Biochemist: The starting design is a nanobody against a diguanylate cyclase (GGDEF) domain-containing protein from Pseudomonadota.

The target is: MAGHDPLTGLPNRTLLRERLEKKLALGNGNKRSALLCLDLDHFRHANDTLGHAVGDLLLKPVTDRLKTCLGESDSIARLGGDEFIVIQEEVQTKERAAALAQRLVNAIGETFVVEGQPVQIGVSIGIAIAPDDGETADAVLKNADTALYKAKTDGRGTYCFFEPAMDAGIPKLTG

The nanobody is: DVQLVESGGGLVQPGGSLRLSCAASESISYYGFMAWYRQGPGEQRELVAVINSAGSTNYADSVKGRFTISRDNAKNMVYLLMSNLRPEDTAVYYCNRYDRGPWGQGTQVTVSS

Here is the predicted structure of the unmutated complex.
């Protein structure tokens, strides 16, 4: 099916971007959405350690578990590899987005069983609020991606909201 | 899955220059950061340069003033211009989304007199 990830059946990046752009163009300035950028922690390590291509087998259970955290109006897409996007609709406060992010972190942190083997992974999450943190799909996606980097550098297995200072900043390199 | 293909490496004499290229299989305009890393023989991969979506850059002290990272979002390309190369710059060079997602095969840079 065009617009869908063949491994999980979820919308792909193209379909997600199209849907997000359409929502932003409708001009619902009194209603806000949270865009959650998810990146699985230790996914490649789990693949390598088990001696099989367990990653593909893990993606379906991960997808199912992520979906258990979502409400009926929320949507989810897979961008490829270990990356997912969740859009939470009707976010009245940042605390509602934080609560969803925490549920996702907790859910993915629980052990998976793949072919009889326990698999331990995590998820890091960057959050941007539309339209506050961007009025186009590209801007909101980019800003959530920037926040995701912060979640990973803060130790992984957590979430971070985008803040405008992040976009102006650049990591310092010491060597 | 996104694929990153590095190219432009080679054998060069000390003091020479090379321009590395990184081609992405999908749009990089959505990425907040892009980076170059390098890995010398028996060493851990190290971050060399980073560029954000606004074009601001930062560099490891060992390469500051000699290397320049740039990105062309329209062409889905990231570049590393290396000048005044030293034997210590010998490594396999990789581009990445700042330690996220899969790594490419890299491109070998060898600086030898």
């Amino acid at each position: 099916m065009a617009g869908h990830d063949p491994l999980t059946g979820l919308p792909n990046r193209t379909l997600l971007r199209e849907r997000l752009e359409k929502k932003l163009a409708l001009g619902n300035g009194n209603k806000r959405s949270a865009l959650l950028c998810l990146d699985l922690d230790h996914f490649r390590h789990a693949n390598d350690t088990l001696g099989h291509a367990v990653g593909d087998l893990l993606l379906k259970p991960v997808t199912d578990r992520l979906k258990t955290c979502l409400g009926e109006s929320d949507s989810i897409a897979r961008l490829g590899g270990d990356e997912f996007i969740v859009i939470q609709e009707e976010v009245q406060t940042k605390e509602r987005a934080a609560a969803l992010a925490q549920r996702l972190v907790n859910a993915i942190g629980e052990t998976f069983v793949v072919e009889g083997q326990p698999v331990q992974i995590g998820v890091s999450i960057g959050i941007a609020i539309a339209p506050d943190d961007g009025e186009t799909a590209d801007a909101v996606l980019k800003n959530a991606d920037t926040a995701l980097y912060k979640a990973k550098t803060d130790g992984r297995g957590t979430y971070c909201f985008f803040e405008p200072a992040m976009d102006a900043g650049i990591p310092k390199l010491t060597g | 899955d996104v694929q990153l293909v590095e190219s432009g490496g080679g054998l060069v004499q000390p003091g020479g220059s090379l321009r590395l290229s990184c081609a992405a299989s999908e749009s990089i305009s959505y990425y907040g950061f892009m980076a170059w890393y390098r890995q010398g023989p028996g060493e851990q991969r190290e971050l060399v340069a980073v560029i954000n979506s606004a074009g601001s850059t930062n560099y490891a002290d060992s390469v500051k003033g000699r290397f320049t990272i740039s990105r062309d979002n329209a062409k889905n390309m990231v570049y590393l211009l290396m000048s005044n190369l030293r034997p210590e710059d010998t490594a396999v060079y990789y581009c990445n989304r700042y330690d996220r997602g899969p790594w490419g095969q890299g491109t070998q840079v060898t600086v030898s007199s």

How does it sit?

Structural biologist: Numbering each chain sequentially, binder Tyr30 in CDR1 lies against target helices, CDR2 meets the target loop around Ile170, and CDR3's Arg97 and Arg100 reach acidic target residues. All structures and outcomes here are computed predictions, unverified by measurement.

Biochemist: Binder Arg100 forms salt bridges with target Asp39 and Asp145. How does R100H affect the bound state?

Structural biologist: It is predicted to be destabilised, with no reliable pose. Histidine is shorter and mostly neutral, so it probably cannot replace those bridges.

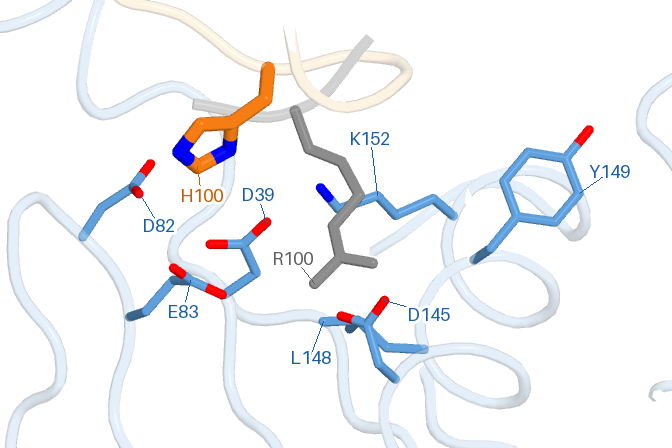
R100H, with the old side chain gray, the new one orange and target residues blue, including Asp39, Glu83 and Asp145. Only one of the repeated predictions is pictured each time, with dashes for its possible hydrogen bonds; a bond that most other predictions lack is treated as absent in the text.

Biochemist: Binder Thr57 in CDR2 grazes target Ile170. Is T57V a gain-of-affinity change?

Structural biologist: No, predicted affinity is about the same, so threonine stays. Valine also just brushes Ile170, suggesting the hydroxyl matters little.

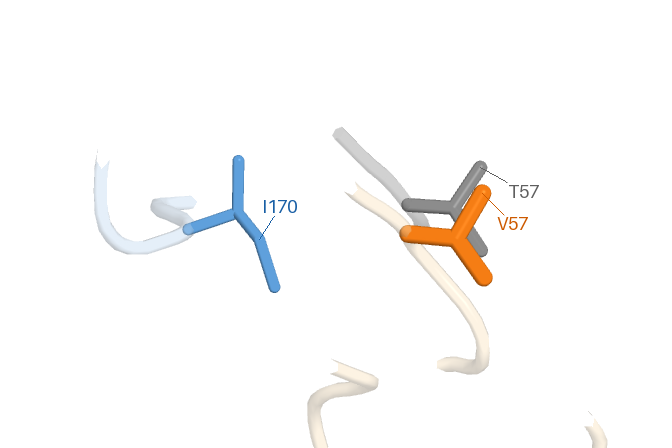
T57V beside target Ile170.

Biochemist: Binder Tyr30 touches target Arg13, Arg17, Asp138 and Leu141; binder Arg97 pairs with target Glu83 and Asp145; binder Tyr98 rests on target Tyr149 and Pro171. Would Y30L, R97G and Y98N together be an upgrade?

Structural biologist: No, a predicted downgrade, without a dependable pose. Losing two rings and a charge may strip the interface, but no single change can be blamed.

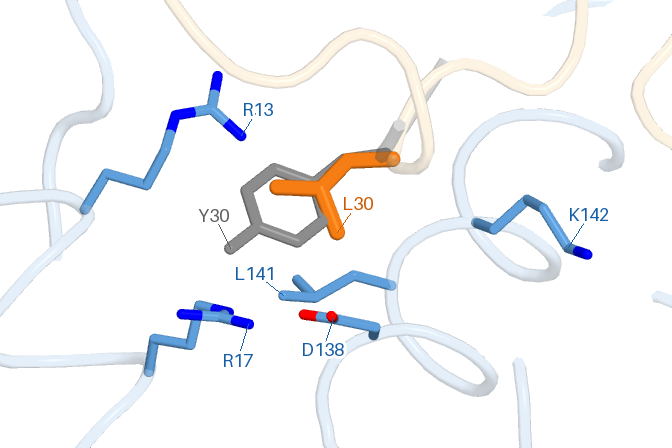
Y30L among target Arg13, Arg17, Asp138 and Leu141.

Biochemist: Binder Tyr30 also hydrogen-bonds to target Arg17. How would you characterise the impact of Y30W?

Structural biologist: The modelled bound state is stabilised, making this the best design so far. Tryptophan gives up Arg17 but adds target Leu79 and Lys142. Its larger ring probably covers more nonpolar surface.

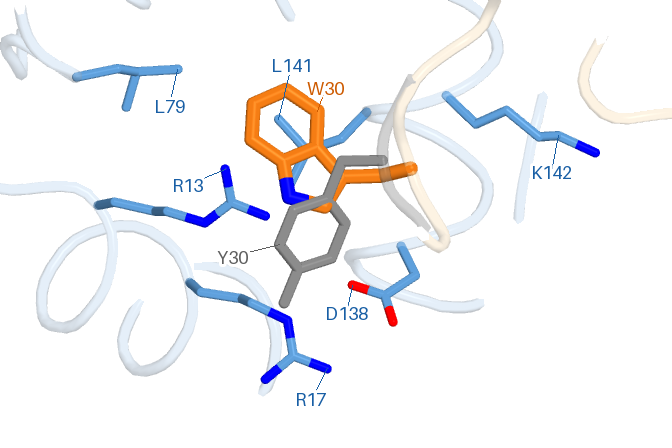
Y30W with target Arg17, Leu79, Leu141 and Lys142.

Biochemist: Binder Asp99 in CDR3, initially paired with target Arg156, now pairs with target Arg44. Does D99Y gain affinity?

Structural biologist: No, it reduces predicted affinity, and no clear pose emerges. The lost charge or the added bulk could be responsible.

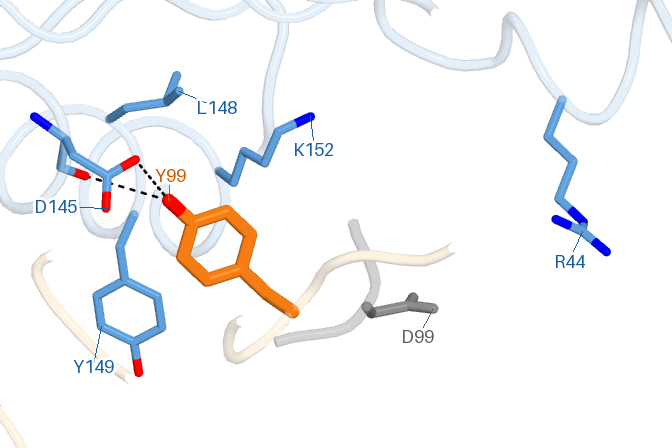
D99Y near target Arg44, Tyr149 and Lys152.

Biochemist: Binder Gly32 in CDR1 makes a backbone hydrogen bond to target Asp145. Suppose someone swaps in G32A. Is that an upgrade?

Structural biologist: Yes, a large predicted upgrade, and it is carried forward. Alanine keeps the bond and nestles against target Asp145 and Thr146. Its methyl probably fills a small gap against the helix and may steady the binder loop.

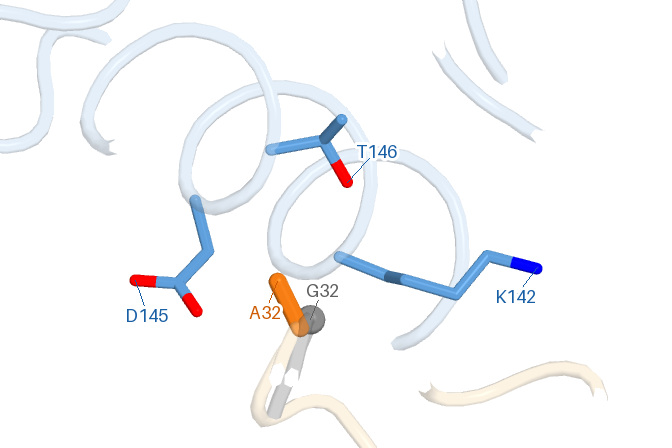
G32A beside target Lys142, Asp145 and Thr146.

Biochemist: Binder Thr57 still skims target Ile170. What does T57P do to the bound state?

Structural biologist: It is predicted to be stabilised, so proline joins the best design so far. Proline hardly touches Ile170 either, but binder Ala32, Arg97 and Arg100 gain contacts with target Tyr149. Since valine makes little difference, proline's backbone constraint may be acting indirectly.

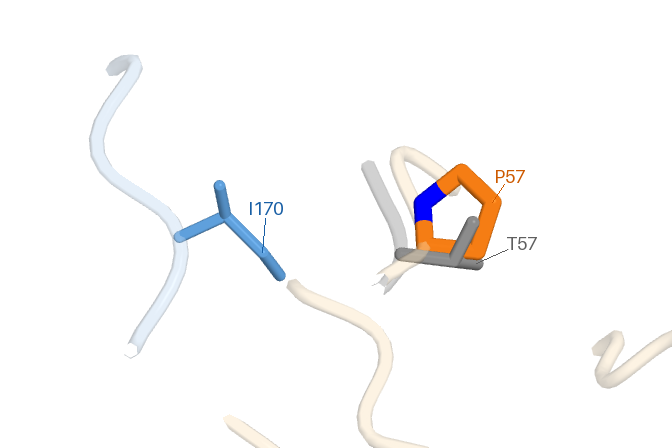
T57P beside target Ile170.

Biochemist: Binder Arg100 now bridges target Asp39, Glu83 and Asp145 and lies along Leu148, Tyr149 and Lys152. Is R100K a gain-of-affinity change?

Structural biologist: No, computed affinity falls. Lysine keeps the bridges to Asp39 and Glu83, loses Asp145 and Tyr149, and sits near the positive Lys152. Charge alone seems insufficient without arginine's broad, hydrogen-bonding guanidinium group.

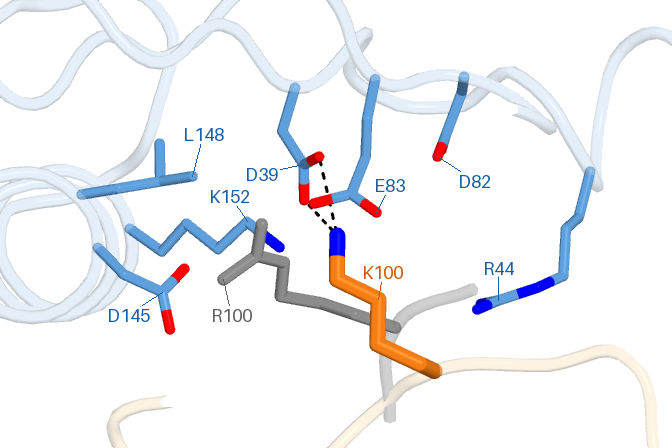
R100K among target Asp39, Glu83, Asp145 and Lys152.

Biochemist: Binder Ser27 in CDR1 scarcely reaches target Arg13. Would S27V be an upgrade?

Structural biologist: No, a large predicted downgrade. Valine's contact is equally marginal, but binder Ser29 loses its hydrogen bond to target Asp138, and binder Trp30 trades target Lys142 and Asp145 for Arg13 and Arg17. The branched side chain may reshape CDR1.

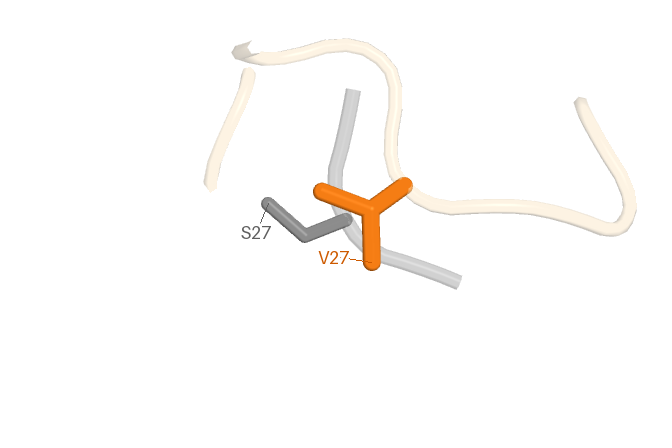
S27V, with no target residue close enough to draw.

Biochemist: Binder Ser56 in CDR2 brushes target Ile170. How does S56I affect the bound state?

Structural biologist: It is essentially unaltered in the prediction, so serine stays. Isoleucine only grazes target Ala168 and Ile170, probably burying little surface.

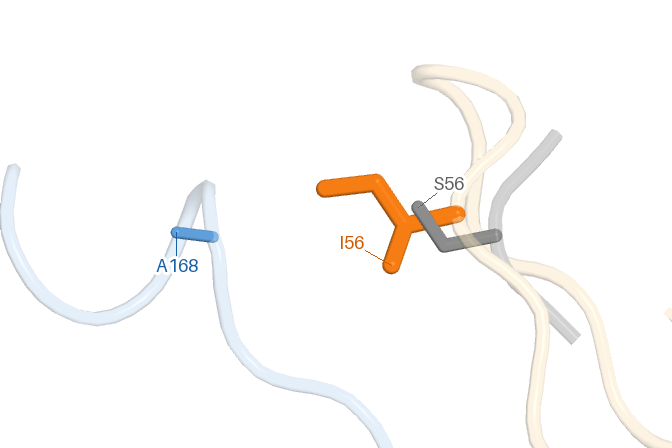
S56I near target Ala168.

Biochemist: Binder Ser29 hydrogen-bonds to target Asp138, binder Asn58 meets target Pro171 and Leu173, and binder Arg100 holds the acidic patch. Do S29G, N58P and R100W together gain affinity?

Structural biologist: No, predicted affinity drops sharply, with no trustworthy pose. Losing arginine's bridges is a plausible cause, though the other changes also remove polar side chains and their effects cannot be separated.

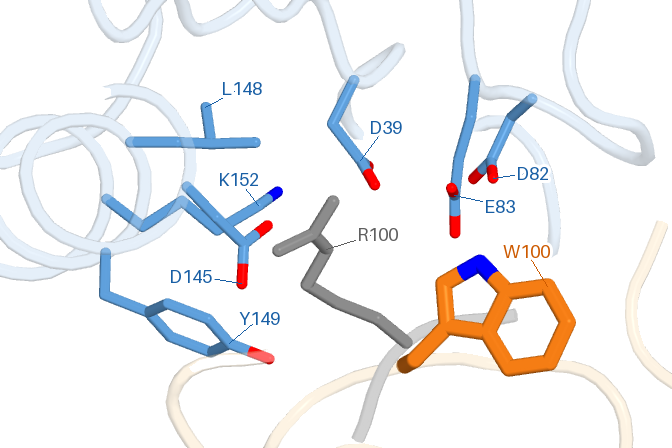
R100W, laid onto the earlier design's pose, among target Asp39, Glu83 and Asp145.

Biochemist: Binder Tyr98 in CDR3 leans on target Tyr149 and Pro171. Would swapping in Y98G be an upgrade?

Structural biologist: No, a large computed downgrade. Glycine makes no lasting contact, and binder Ala32, Phe33 and Asn52 lose contacts too. The ring probably supports the surrounding interface.

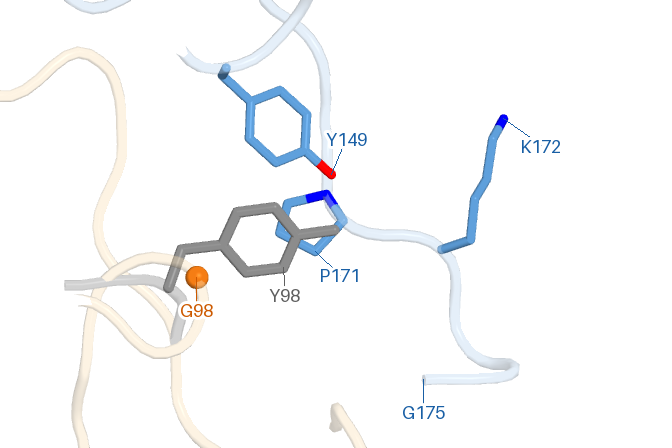
Y98G with target Tyr149, Pro171 and Lys172.

Biochemist: Binder Phe33 in CDR1 touches target Tyr149, Ile170 and Pro171, while binder Ser56 skims that Ile170 and binder Arg100 bridges the acids. What is the impact of F33Y, S56I and R100K together?

Structural biologist: The modelled bound state is destabilised. Tyrosine loses Ile170, isoleucine settles against the target loop, and lysine pairs with target Asp39, Asp82 and Glu83 but misses Asp145. R100K is the likeliest cause, being unfavourable alone.

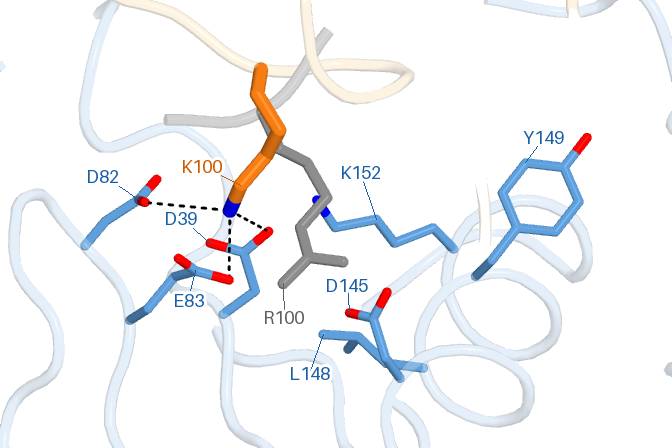
R100K among target Asp39, Asp82, Glu83 and Asp145.

Biochemist: Binder Asn52 in CDR2 touches target Ile170 and hydrogen-bonds to the backbone of Gly169. Is N52R a gain-of-affinity change?

Structural biologist: No, expected affinity is about unchanged, and asparagine stays. Arginine adds a salt bridge to target Asp167, but binder Leu47 and Val50 lose contacts with the target loop, possibly cancelling the gain.

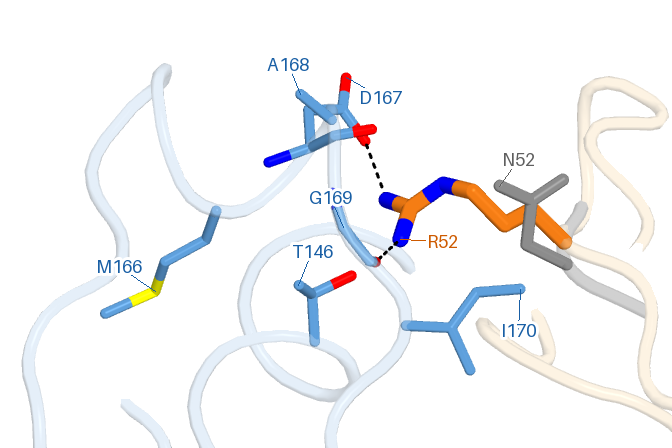
N52R beside target Asp167, Gly169 and Ile170.

Biochemist: Binder Ile51 in CDR2 has only glancing contact with target Ile170. Would I51V be an upgrade?

Structural biologist: No, more of a wash in the prediction, and it is not kept. Valine is just as peripheral, so the missing carbon probably matters little.

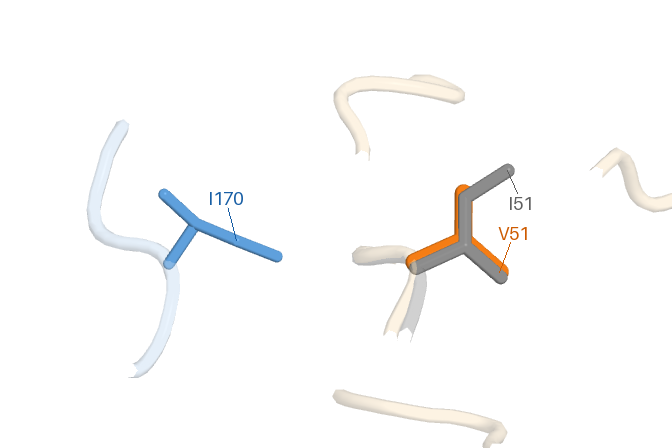
I51V near target Ile170.

Biochemist: Binder Phe33 rests on target Tyr149, Ile170 and Pro171, binder Pro57 grazes that Ile170, and binder Asp99 now lacks a steady partner. How do F33Y, P57T and D99G affect the bound state?

Structural biologist: It is predicted to be stabilised, and all three are kept. Their own contacts hardly differ, so they don't explain the gain. Binder Tyr98 adds contacts with target Ile170 and the Pro171 backbone, perhaps because glycine lets CDR3 adjust, but no change can be credited alone.

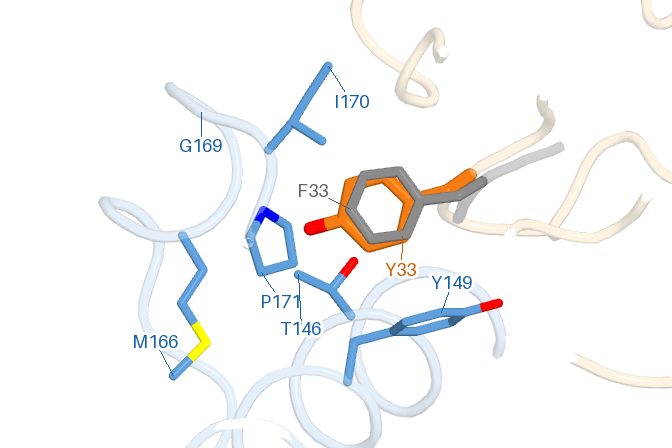
F33Y among target Tyr149, Ile170 and Pro171.

Biochemist: Which variant is best overall?

Structural biologist: That last one, carrying Y30W, G32A, F33Y and D99G, with Thr57 restored. It is predicted to bind far better than the start, with a confidently modelled interface.

Its sequence is: DVQLVESGGGLVQPGGSLRLSCAASESISWYAYMAWYRQGPGEQRELVAVINSAGSTNYADSVKGRFTISRDNAKNMVYLLMSNLRPEDTAVYYCNRYGRGPWGQGTQVTVSS

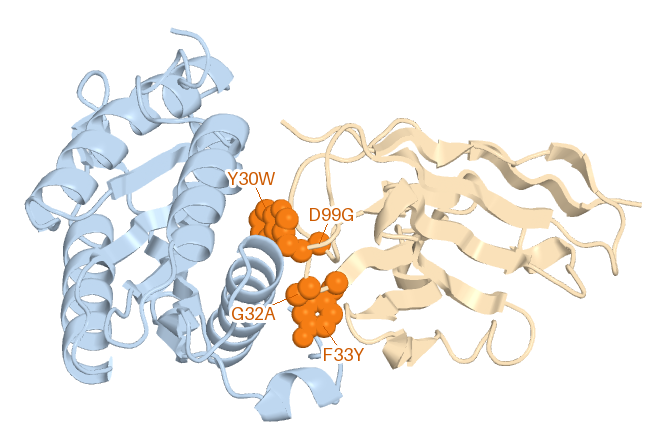
The final complex, with the target pale blue, the binder pale orange and side chains that differ from the start as orange spheres.

Biochemist: What does this target want from a binder?

Structural biologist: The predictions favour a large aromatic at binder position 30, against target Leu79, Leu141 and Lys142, and alanine at 32, against target Asp145 and Thr146. They favour aromatic rings at binder 33 and 98, meeting target Tyr149 and the loop around Pro171. Binder Arg100 suits the target's acidic patch of Asp39, Glu83 and Asp145, alongside binder Arg97, which is never changed alone.

They disfavour replacing binder Arg100, even with lysine, removing the ring at 98, or placing valine at 27 or tyrosine at 99. The aliphatic swaps at binder 51, 56 and 57, on the edge of the interface, offer little predicted benefit.